User: The target is a ribonuclease P protein component from Desulfobacterales: MRRTFTKTDRLRKSQEFKALSKKGKRHFSKLFIIICQKNNASRSRLGITVSKKVGKAVTRNRIKRIIRNFFRLNRHFLKESLDINVIARKASGEAEATAMCNQLEEWIKKVSDTRQE

The starting binder is a nanobody: QVQLVESGGALVQPGGSLRLSCAASGFTSPIGNSRWYRQAPGKEREWVAGILGIRPFTSYEDSVEGRFTISRDDARNTVYLQMNSLKPEDTAVYYCTKLAVNIVSDELLDYWGQGTQVTVSS

Predicted complex (target, then binder):
């Protein structure tokens, strides 16, 4: 299990984002829409979508940094390899890091609960 | 000033049990998002177990699942690792970690304890 987040841990291609958007399972919260799907690779891959409507570049980069660090430090809670796109909603532009982390934690719990049976 | 202190490491025989403790102090949030890592001599540090969230969700590295149990006592700000059926390959320094938001910078930070030695040998 990888302990670091590298470039191979990222969704990069437009086709990958489109495929995920079409077939992925969606989780909705106040701050995020999280789309995920099991992949055929040995590791999860993370994409982050933060549009200009969310805020200025400093705000958008802060949101991306928080999400990346959250996944790097918590990836071991995901037992299956997933392709993941975290879409920041407008409210995330004014959100504190704790609120963002709480909503990402709830997603991990929800996606992990579907594996119990 | 934030601090994590591990304890409970010892020398035990194969098949034995230990309980490690990780006491947290100085954090503004509960010890709900905590992890155990271990590092054997000459090896990379590896994740062992984690506990996450308000209604705790636990997860384990495959080689310890079924043998190790992570739990917490919120009143004491302490996280535990109960280790059963210990094997020689479990020999390592065990580290407790906590992910917390620094309230001044509004950034996620990863805090580490100093480690406690577990040795499994006949």
């Amino acid at each position: 299990m990888r302990r670091t987040f590298t470039k191979t841990d990222r969704l990069r291609k437009s086709q990958e984002f489109k495929a995920l958007s079409k077939k992925g399972k969606r989780h909705f919260s106040k701050l995020f829409i999280i789309i995920c799907q099991k992949n055929n690779a040995s590791r999860s891959r993370l994409g982050i979508t933060v549009s200009k409507k969310v805020g200025k570049a400093v705000t958008r980069n802060r949101i991306k940094r928080i999400i990346r660090n959250f996944f790097r430090l918590n990836r071991h809670f995901l037992k299956e390899s997933l392709d993941i796109n975290v879409i920041a909603r407008k409210a995330s532009g004014e959100a504190e890091a704790t609120a963002m982390c709480n909503q990402l934690e709830e997603w991990i719990k929800k996606v992990s609960d579907t594996r119990q049976e | 000033q934030v601090q994590l202190v591990e304890s409970g490491g010892a020398l035990v025989q194969p098949g034995g049990s230990l309980r490690l403790s990780c006491a947290a102090s100085g954090f503004t949030s509960p010890i709900g998002n905590s992890r155990w890592y271990r590092q054997a001599p000459g090896k990379e540090r590896e994740w062992v177990a984690g506990i996450l969230g308000i209604r705790p969700f636990t997860s384990y590295e495959d080689s310890v699942e079924g043998r190790f149990t992570i739990s917490r006592d919120d009143a004491r700000n302490t996280v535990y690792l109960q280790m059963n059926s210990l094997k020689p390959e479990d020999t390592a320094v065990y580290y407790c970690t906590k992910l917390a938001v620094n309230i001044v910078s509004d950034e996620l930070l990863d805090y580490w304890g100093q480690g406690t030695q577990v040795t499994v040998s006949s």

Where do they meet?

Reply: All structures and binding outcomes here are computed, not measured. Numbering runs sequentially along each chain and follows no antibody scheme.

The site is mostly helical. The binder's CDR2 residues Leu52 and Phe57 lie against target Phe77, while its CDR3 residues Leu99 and Leu108 cover target Leu73, Phe70 and Cys101. Around this hydrophobic patch, binder Asn33 hydrogen-bonds to target Glu105, and acidic binder residues pair with target Arg62 and Lys79.

User: What does p.Gly32Ile do to the binder?

Reply: It is predicted to be helpful. Glycine at this CDR1 position makes no steady contact, whereas isoleucine reaches target Cys101, probably burying more nonpolar surface. Nearby, binder Asn33 takes over from Arg35 in hydrogen-bonding to the backbone of target Leu73. This variant becomes the parent sequence.

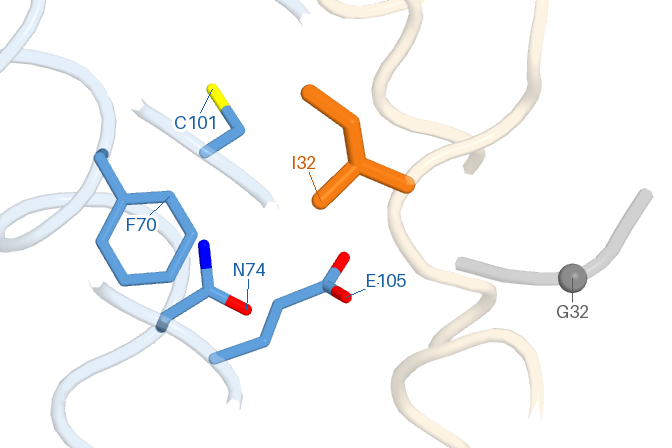
The p.Gly32Ile site, with the old residue gray, the new one orange, and target Phe70, Asn74, Cys101 and Glu105 blue. Throughout, dashed lines are the polar contacts of just the one model drawn; the discussion ignores those that don't recur across predictions.

User: What about p.Leu52His with p.Arg55Pro?

Reply: This CDR2 pair is expected to reduce affinity. His52 hydrogen-bonds to target Glu105 but lacks leucine's contact with Ile108, and Pro55 gives up arginine's faint touch on target Lys109. A polar ring may suit the patch poorly, or proline may strain the loop. Neither mutation is kept.

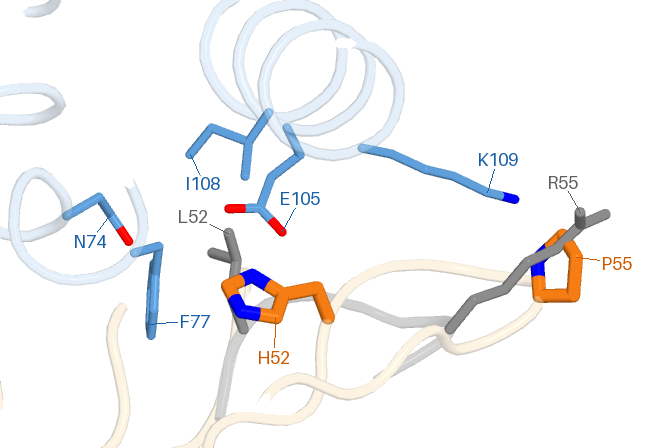
The p.Leu52His and p.Arg55Pro mutations beside target Phe77, Glu105, Ile108 and Lys109.

User: And p.Ile54Tyr?

Reply: It is predicted to be harmless, but no improvement. Isoleucine in this CDR2 position only grazes target Glu105, and tyrosine does little more, brushing Glu105 and Lys109. The parent sequence stays.

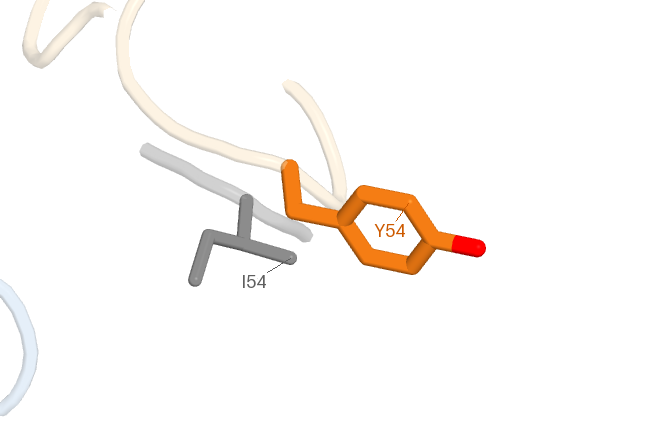
The p.Ile54Tyr mutation, with no target residue near enough to draw.

User: How does p.Leu52Val fare?

Reply: This variant is expected to be a weaker binder and is dropped. Valine still meets target Phe77 and Glu105 but no longer Ile108, and binder Ser59 loses its hydrogen bond to the backbone of target His76. One carbon smaller than leucine, valine probably underfills the space.

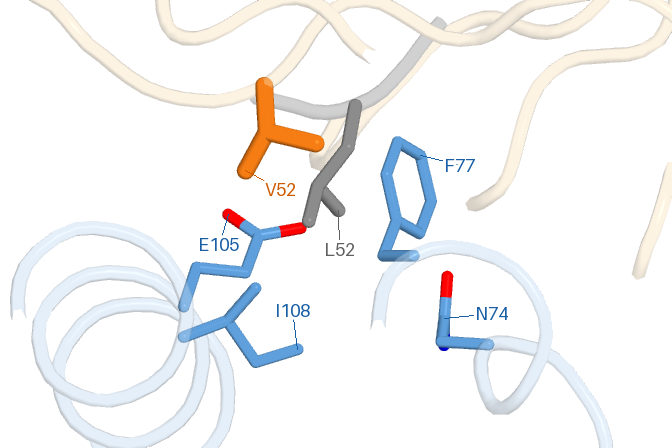
The p.Leu52Val mutation among target Asn74, Phe77, Glu105 and Ile108.

User: What happens with p.Phe57His?

Reply: It is predicted to be tolerated, leaving binding about level. Phenylalanine rests against target Phe77, Lys109 and Ser112. Histidine stays against Phe77 and hydrogen-bonds to its backbone and to Ser112, so polar bonds may offset the lost packing. It is not adopted.

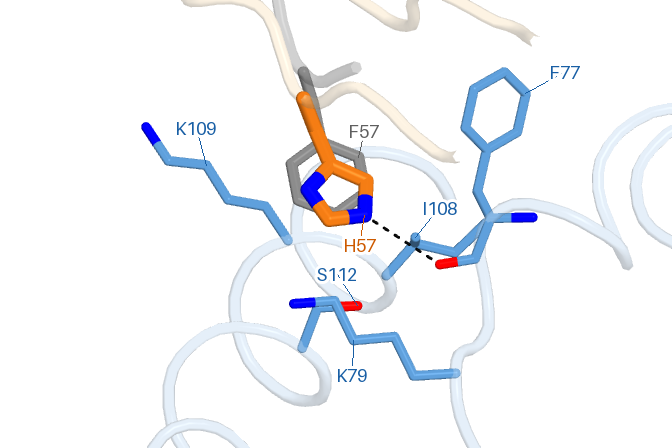
The p.Phe57His mutation near target Phe77, Lys109 and Ser112.

User: And p.Leu52Trp?

Reply: It is predicted to be very damaging. Despite its size, tryptophan contacts only Phe77 and Glu105 on the target, losing Ile108, and binder Phe57 comes away from target Phe77. The double ring seems too bulky to sit here without disturbing its neighbours. Leucine stays.

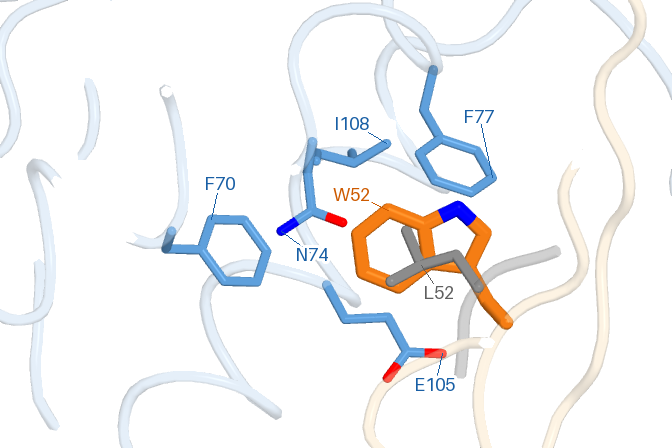
The p.Leu52Trp mutation with target Phe70, Phe77, Glu105 and Ile108.

User: What about p.Gly53Ser with p.Arg55Val?

Reply: Together they are predicted to boost binding. Ser53, like the glycine, only skims target Glu105. Val55 settles against target Glu106 and Lys109, where arginine hardly reached Lys109. A compact, neutral side chain may suit the carbon stems of these charged residues, although neither mutation is tested alone. Both enter the parent sequence.

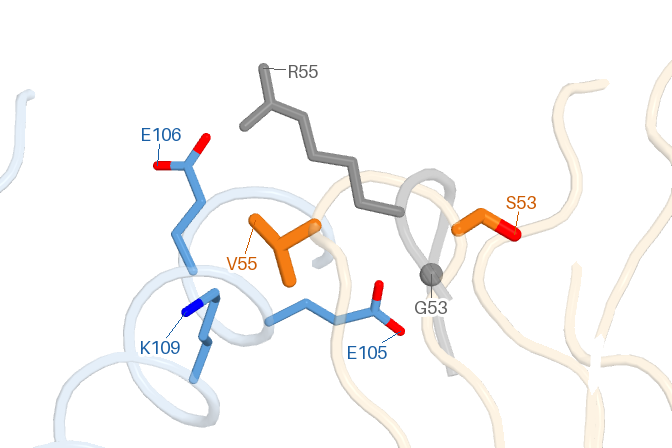
The p.Gly53Ser and p.Arg55Val mutations facing target Glu105, Glu106 and Lys109.

User: What does p.Leu99Lys do?

Reply: It is expected to reduce affinity sharply. In the current parent sequence, this CDR3 leucine lightly touches target Leu73 and Asn74. Lysine lies against Leu73, but binder Ile32 and Asn33 lose their contacts with target Glu105. The likely cost is a partly buried charge beside the hydrophobic patch. The variant is discarded.

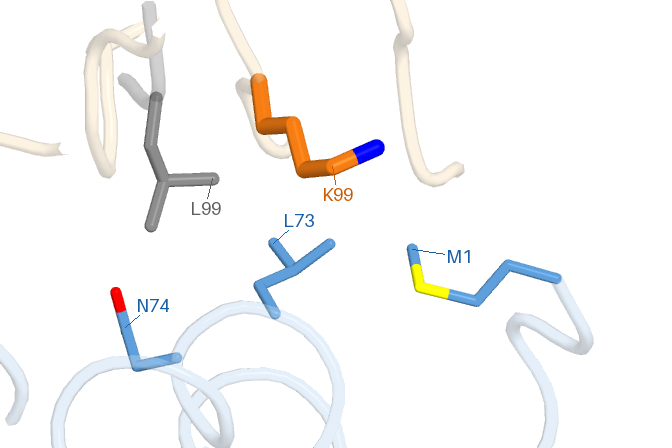
The p.Leu99Lys mutation near target Met1, Leu73 and Asn74.

User: And p.Asn33Lys with p.Arg35Leu?

Reply: This CDR1 pair is predicted to be very harmful. Asn33 hydrogen-bonds to target Asn74 and Glu105, and lysine trades those bonds for one to the backbone of target Leu73. Leu35 stays against target Phe77 but cannot make arginine's bond to Leu73. A salt bridge from binder Glu65 to target Lys79 also disappears. Either mutation could be responsible, and neither is kept.

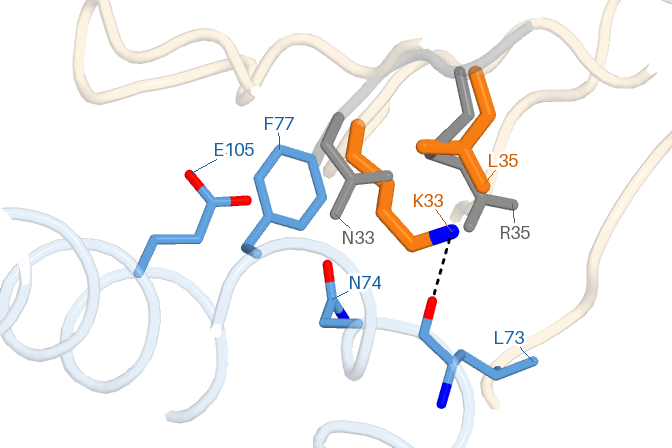
The p.Asn33Lys and p.Arg35Leu mutations with target Leu73, Asn74, Phe77 and Glu105.

User: How about p.Ser34Asp?

Reply: It is predicted to be harmless, with no clear gain. Both serine and aspartate make only marginal contact with target Phe77, suggesting that this CDR1 side chain contributes little directly. The parent sequence is unchanged.

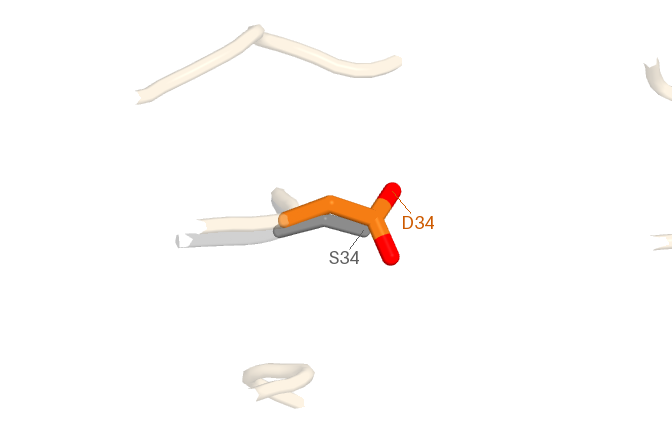
The p.Ser34Asp mutation, with no target residue close enough to show.

User: What comes of p.Ile51Pro with p.Leu99Gly?

Reply: They are predicted to diminish binding greatly and are rejected. The original residues only brush the target, Ile51 at Phe77 and Leu99 at Leu73 and Asn74. The variant cannot be placed reliably on the target, so contacts offer no explanation. Proline might distort the start of CDR2, or glycine might loosen CDR3.

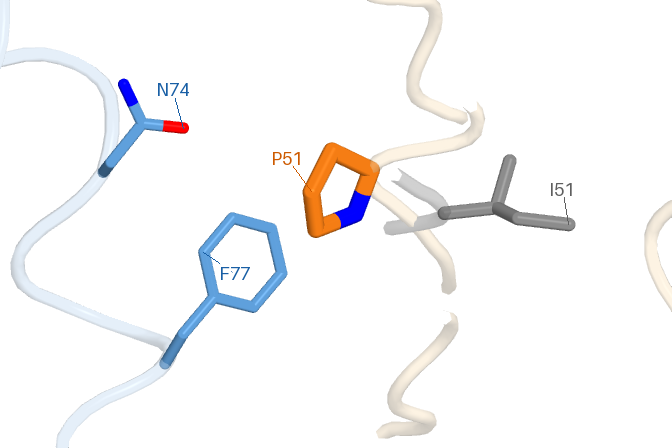
The p.Ile51Pro site with target Asn74 and Phe77.

User: And p.Leu52Ile with p.Ile54Thr?

Reply: The pair is predicted to be tolerated, without benefit, and is not carried forward. Thr54 keeps isoleucine's contact with target Asn102. Ile52 holds target Phe77 and Glu105 but loses Ile108, so that contact appears dispensable. A leucine-sized hydrocarbon may be what matters at binder position 52.

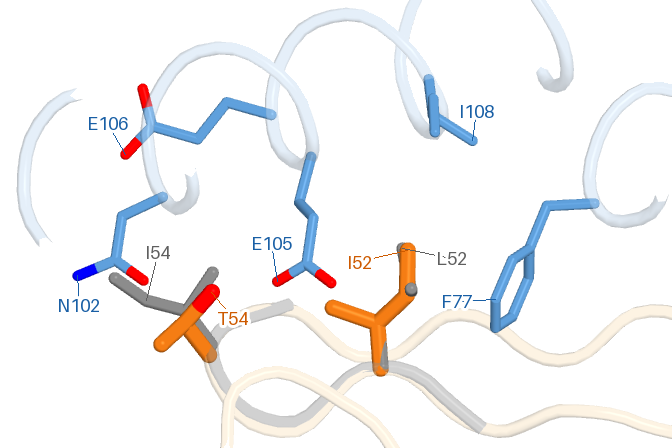
The p.Leu52Ile and p.Ile54Thr mutations beside target Phe77, Asn102, Glu105 and Ile108.

User: What about p.Asn33Ala with p.Ile54Tyr?

Reply: This variant is expected to be a stronger binder. Ala33 gives up the hydrogen bonds to target Asn74 and Glu105 while still touching Phe77. Where Ile54 meets only target Asn102, Tyr54 spreads across Cys101, Asn102 and Glu105. The backbones of binder Ser53 and Tyr54 now hydrogen-bond to that glutamate.

Tyrosine alone makes no difference in an earlier parent sequence, so context seems important. Alanine may free target Glu105 to engage CDR2, and the intervening changes at binder positions 53 and 55 may contribute. Both mutations join the parent sequence.

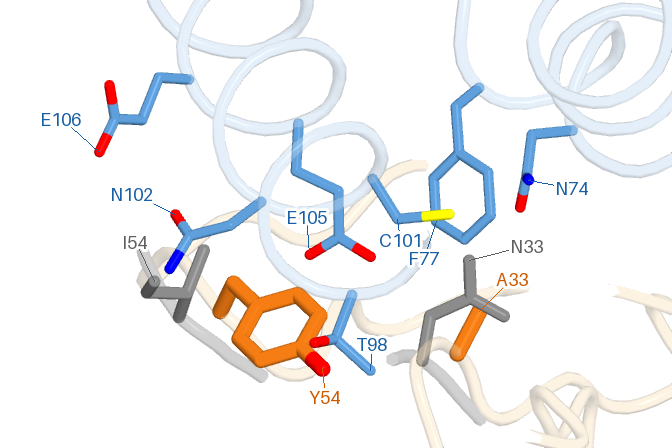
The p.Asn33Ala and p.Ile54Tyr mutations with target Asn74, Phe77, Cys101, Asn102 and Glu105.

User: How do p.Phe57Leu and p.Leu108Ile fare together?

Reply: They are expected to leave affinity about the same. Leu57 covers the same target residues as phenylalanine: Phe77, Ile108, Lys109 and Ser112. In CDR3, the new isoleucine retains target Asn69, Phe70 and Leu73 and adds Cys101. Both positions seem to accept other hydrophobic shapes, but the parent sequence stands.

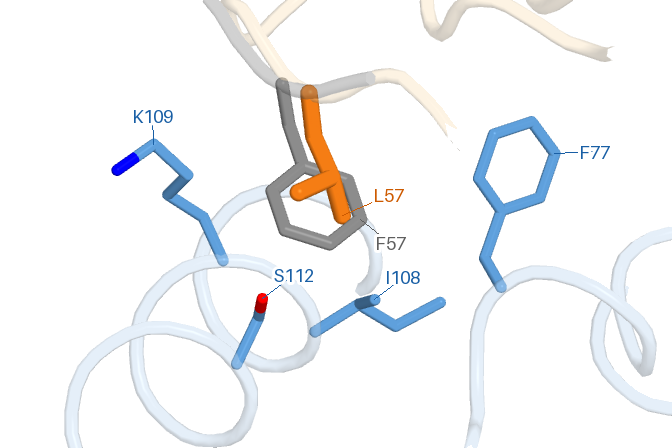
The p.Phe57Leu mutation against target Phe77, Ile108, Lys109 and Ser112.

User: And p.Gly50Asp?

Reply: It is predicted to be highly damaging. This CDR2 glycine scarcely touches target Phe77, whereas aspartate presses on the ring. Binder Ala33 loses its contact with that ring, and binder Ser53 its bond to target Glu105. The carboxylate probably crowds the patch and is costly to strip of water. Glycine stays.

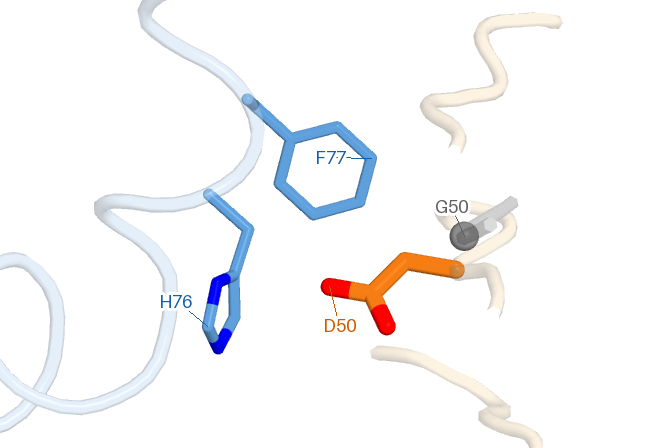
The p.Gly50Asp mutation beside target His76 and Phe77.

User: What about p.Leu99Tyr with p.Leu108Asn?

Reply: The result is expected to be a much weaker binder and is set aside. Tyr99 still meets target Leu73, but Asn108 keeps only target Asn69, losing leucine's hold on Phe70 and Leu73. Lost hydrophobic cover is a plausible cause, though tyrosine's bulk could also matter.

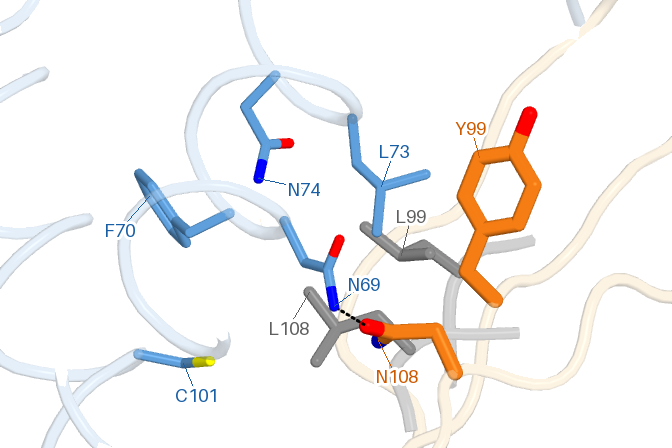
The p.Leu99Tyr and p.Leu108Asn mutations near target Asn69, Phe70 and Leu73.

User: And p.Leu99Val with p.Leu108Met?

Reply: These are predicted to be tolerated, with no net gain. Val99 preserves the contact with target Leu73, while Met108 keeps target Asn69 and Phe70 and exchanges Leu73 for Ile66. Staying nonpolar probably keeps this helix covered. The parent sequence retains both leucines.

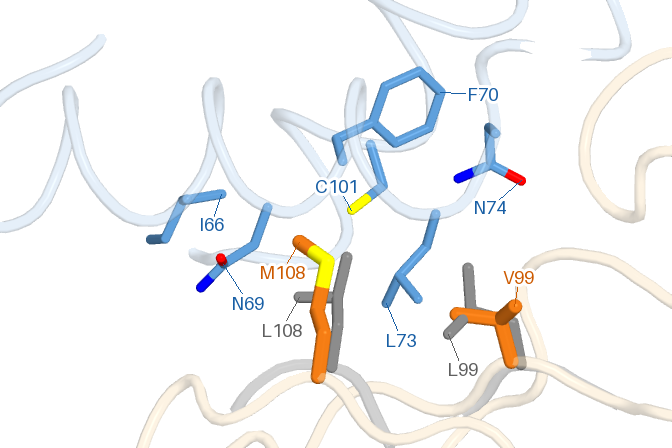
The p.Leu99Val and p.Leu108Met mutations with target Ile66, Asn69, Phe70 and Leu73.

User: What happens with p.Leu52Glu and p.Leu99Ile?

Reply: The combination is predicted to be severely harmful and is not kept. Leu52 normally sits among target Phe77, Glu105 and Ile108, and Leu99 on target Leu73, but the variant yields no dependable bound structure. Placing a negative charge beside target Glu105 is the likelier problem, although the pair does not isolate it.

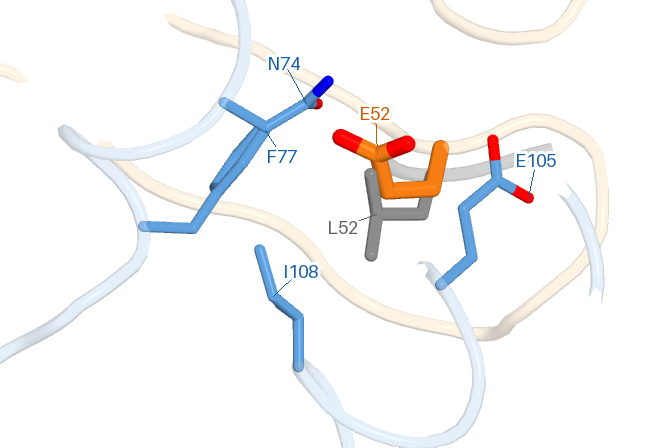
The p.Leu52Glu site with target Phe77, Glu105 and Ile108.

User: How about p.Ile51Phe with p.Phe57Tyr?

Reply: They are predicted to be harmless but no better, and are not adopted. Binder position 51 still only grazes target Phe77. Tyr57 keeps phenylalanine's contacts and adds hydrogen bonds to target Ser112 and the Phe77 backbone. These may merely replace bonds otherwise made with water.

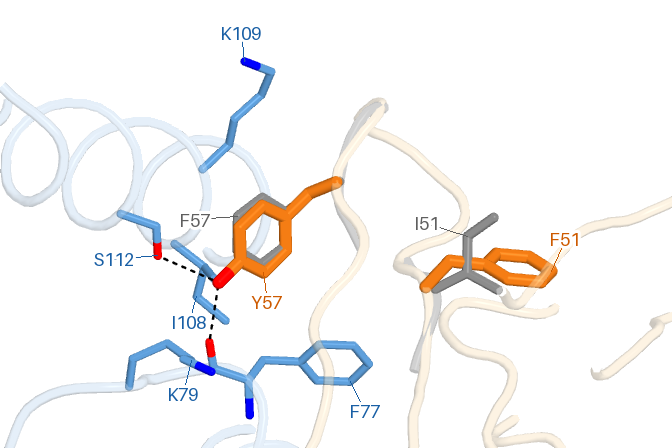
The p.Ile51Phe and p.Phe57Tyr mutations near target Phe77, Ile108, Lys109 and Ser112.

User: Which design is best overall?

Reply: The one carrying p.Gly32Ile, p.Asn33Ala, p.Gly53Ser, p.Ile54Tyr and p.Arg55Val, which is expected to be a much stronger binder than the starting nanobody.

Its sequence is: QVQLVESGGALVQPGGSLRLSCAASGFTSPIIASRWYRQAPGKEREWVAGILSYVPFTSYEDSVEGRFTISRDDARNTVYLQMNSLKPEDTAVYYCTKLAVNIVSDELLDYWGQGTQVTVSS

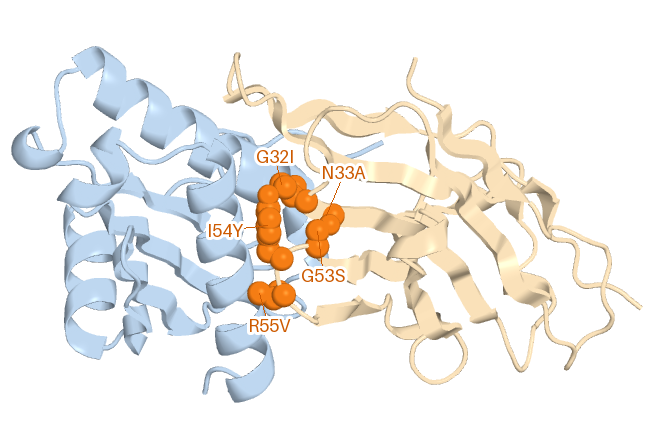
The whole complex, with the target pale blue, the binder pale orange and the side chains that differ from the start as orange spheres.

User: What does this target want from a binder?

Reply: The predictions favor nonpolar cover over target Phe70, Leu73, Phe77 and Cys101. On the binder, that means isoleucine at 32, a leucine-sized aliphatic residue at 52, and hydrophobic residues such as leucine at 99 and 108. Position 57 is more permissive, accepting phenylalanine or histidine and, in paired mutations, leucine or tyrosine.

Along the target helix bearing Glu105, they favor binder Ser53 with Val55, and Tyr54 with Ala33, an arrangement in which the CDR2 backbone bonds to the glutamate. Binder Arg35 bonds to the backbone of target Leu73. Salt bridges to target Arg2, Arg62 and Lys79 line the modelled rim, though no variant tests them directly.

The predictions argue against aspartate at binder position 50, lysine at 99, and undersized or bulky residues at 52. Paired mutations also cast doubt on polar residues at 52 or 108, new prolines in CDR2, glycine or tyrosine at 99, and Lys33 with Leu35. Extra hydrogen bonds alone do not ensure a predicted gain, and close hydrophobic fit appears to count for more.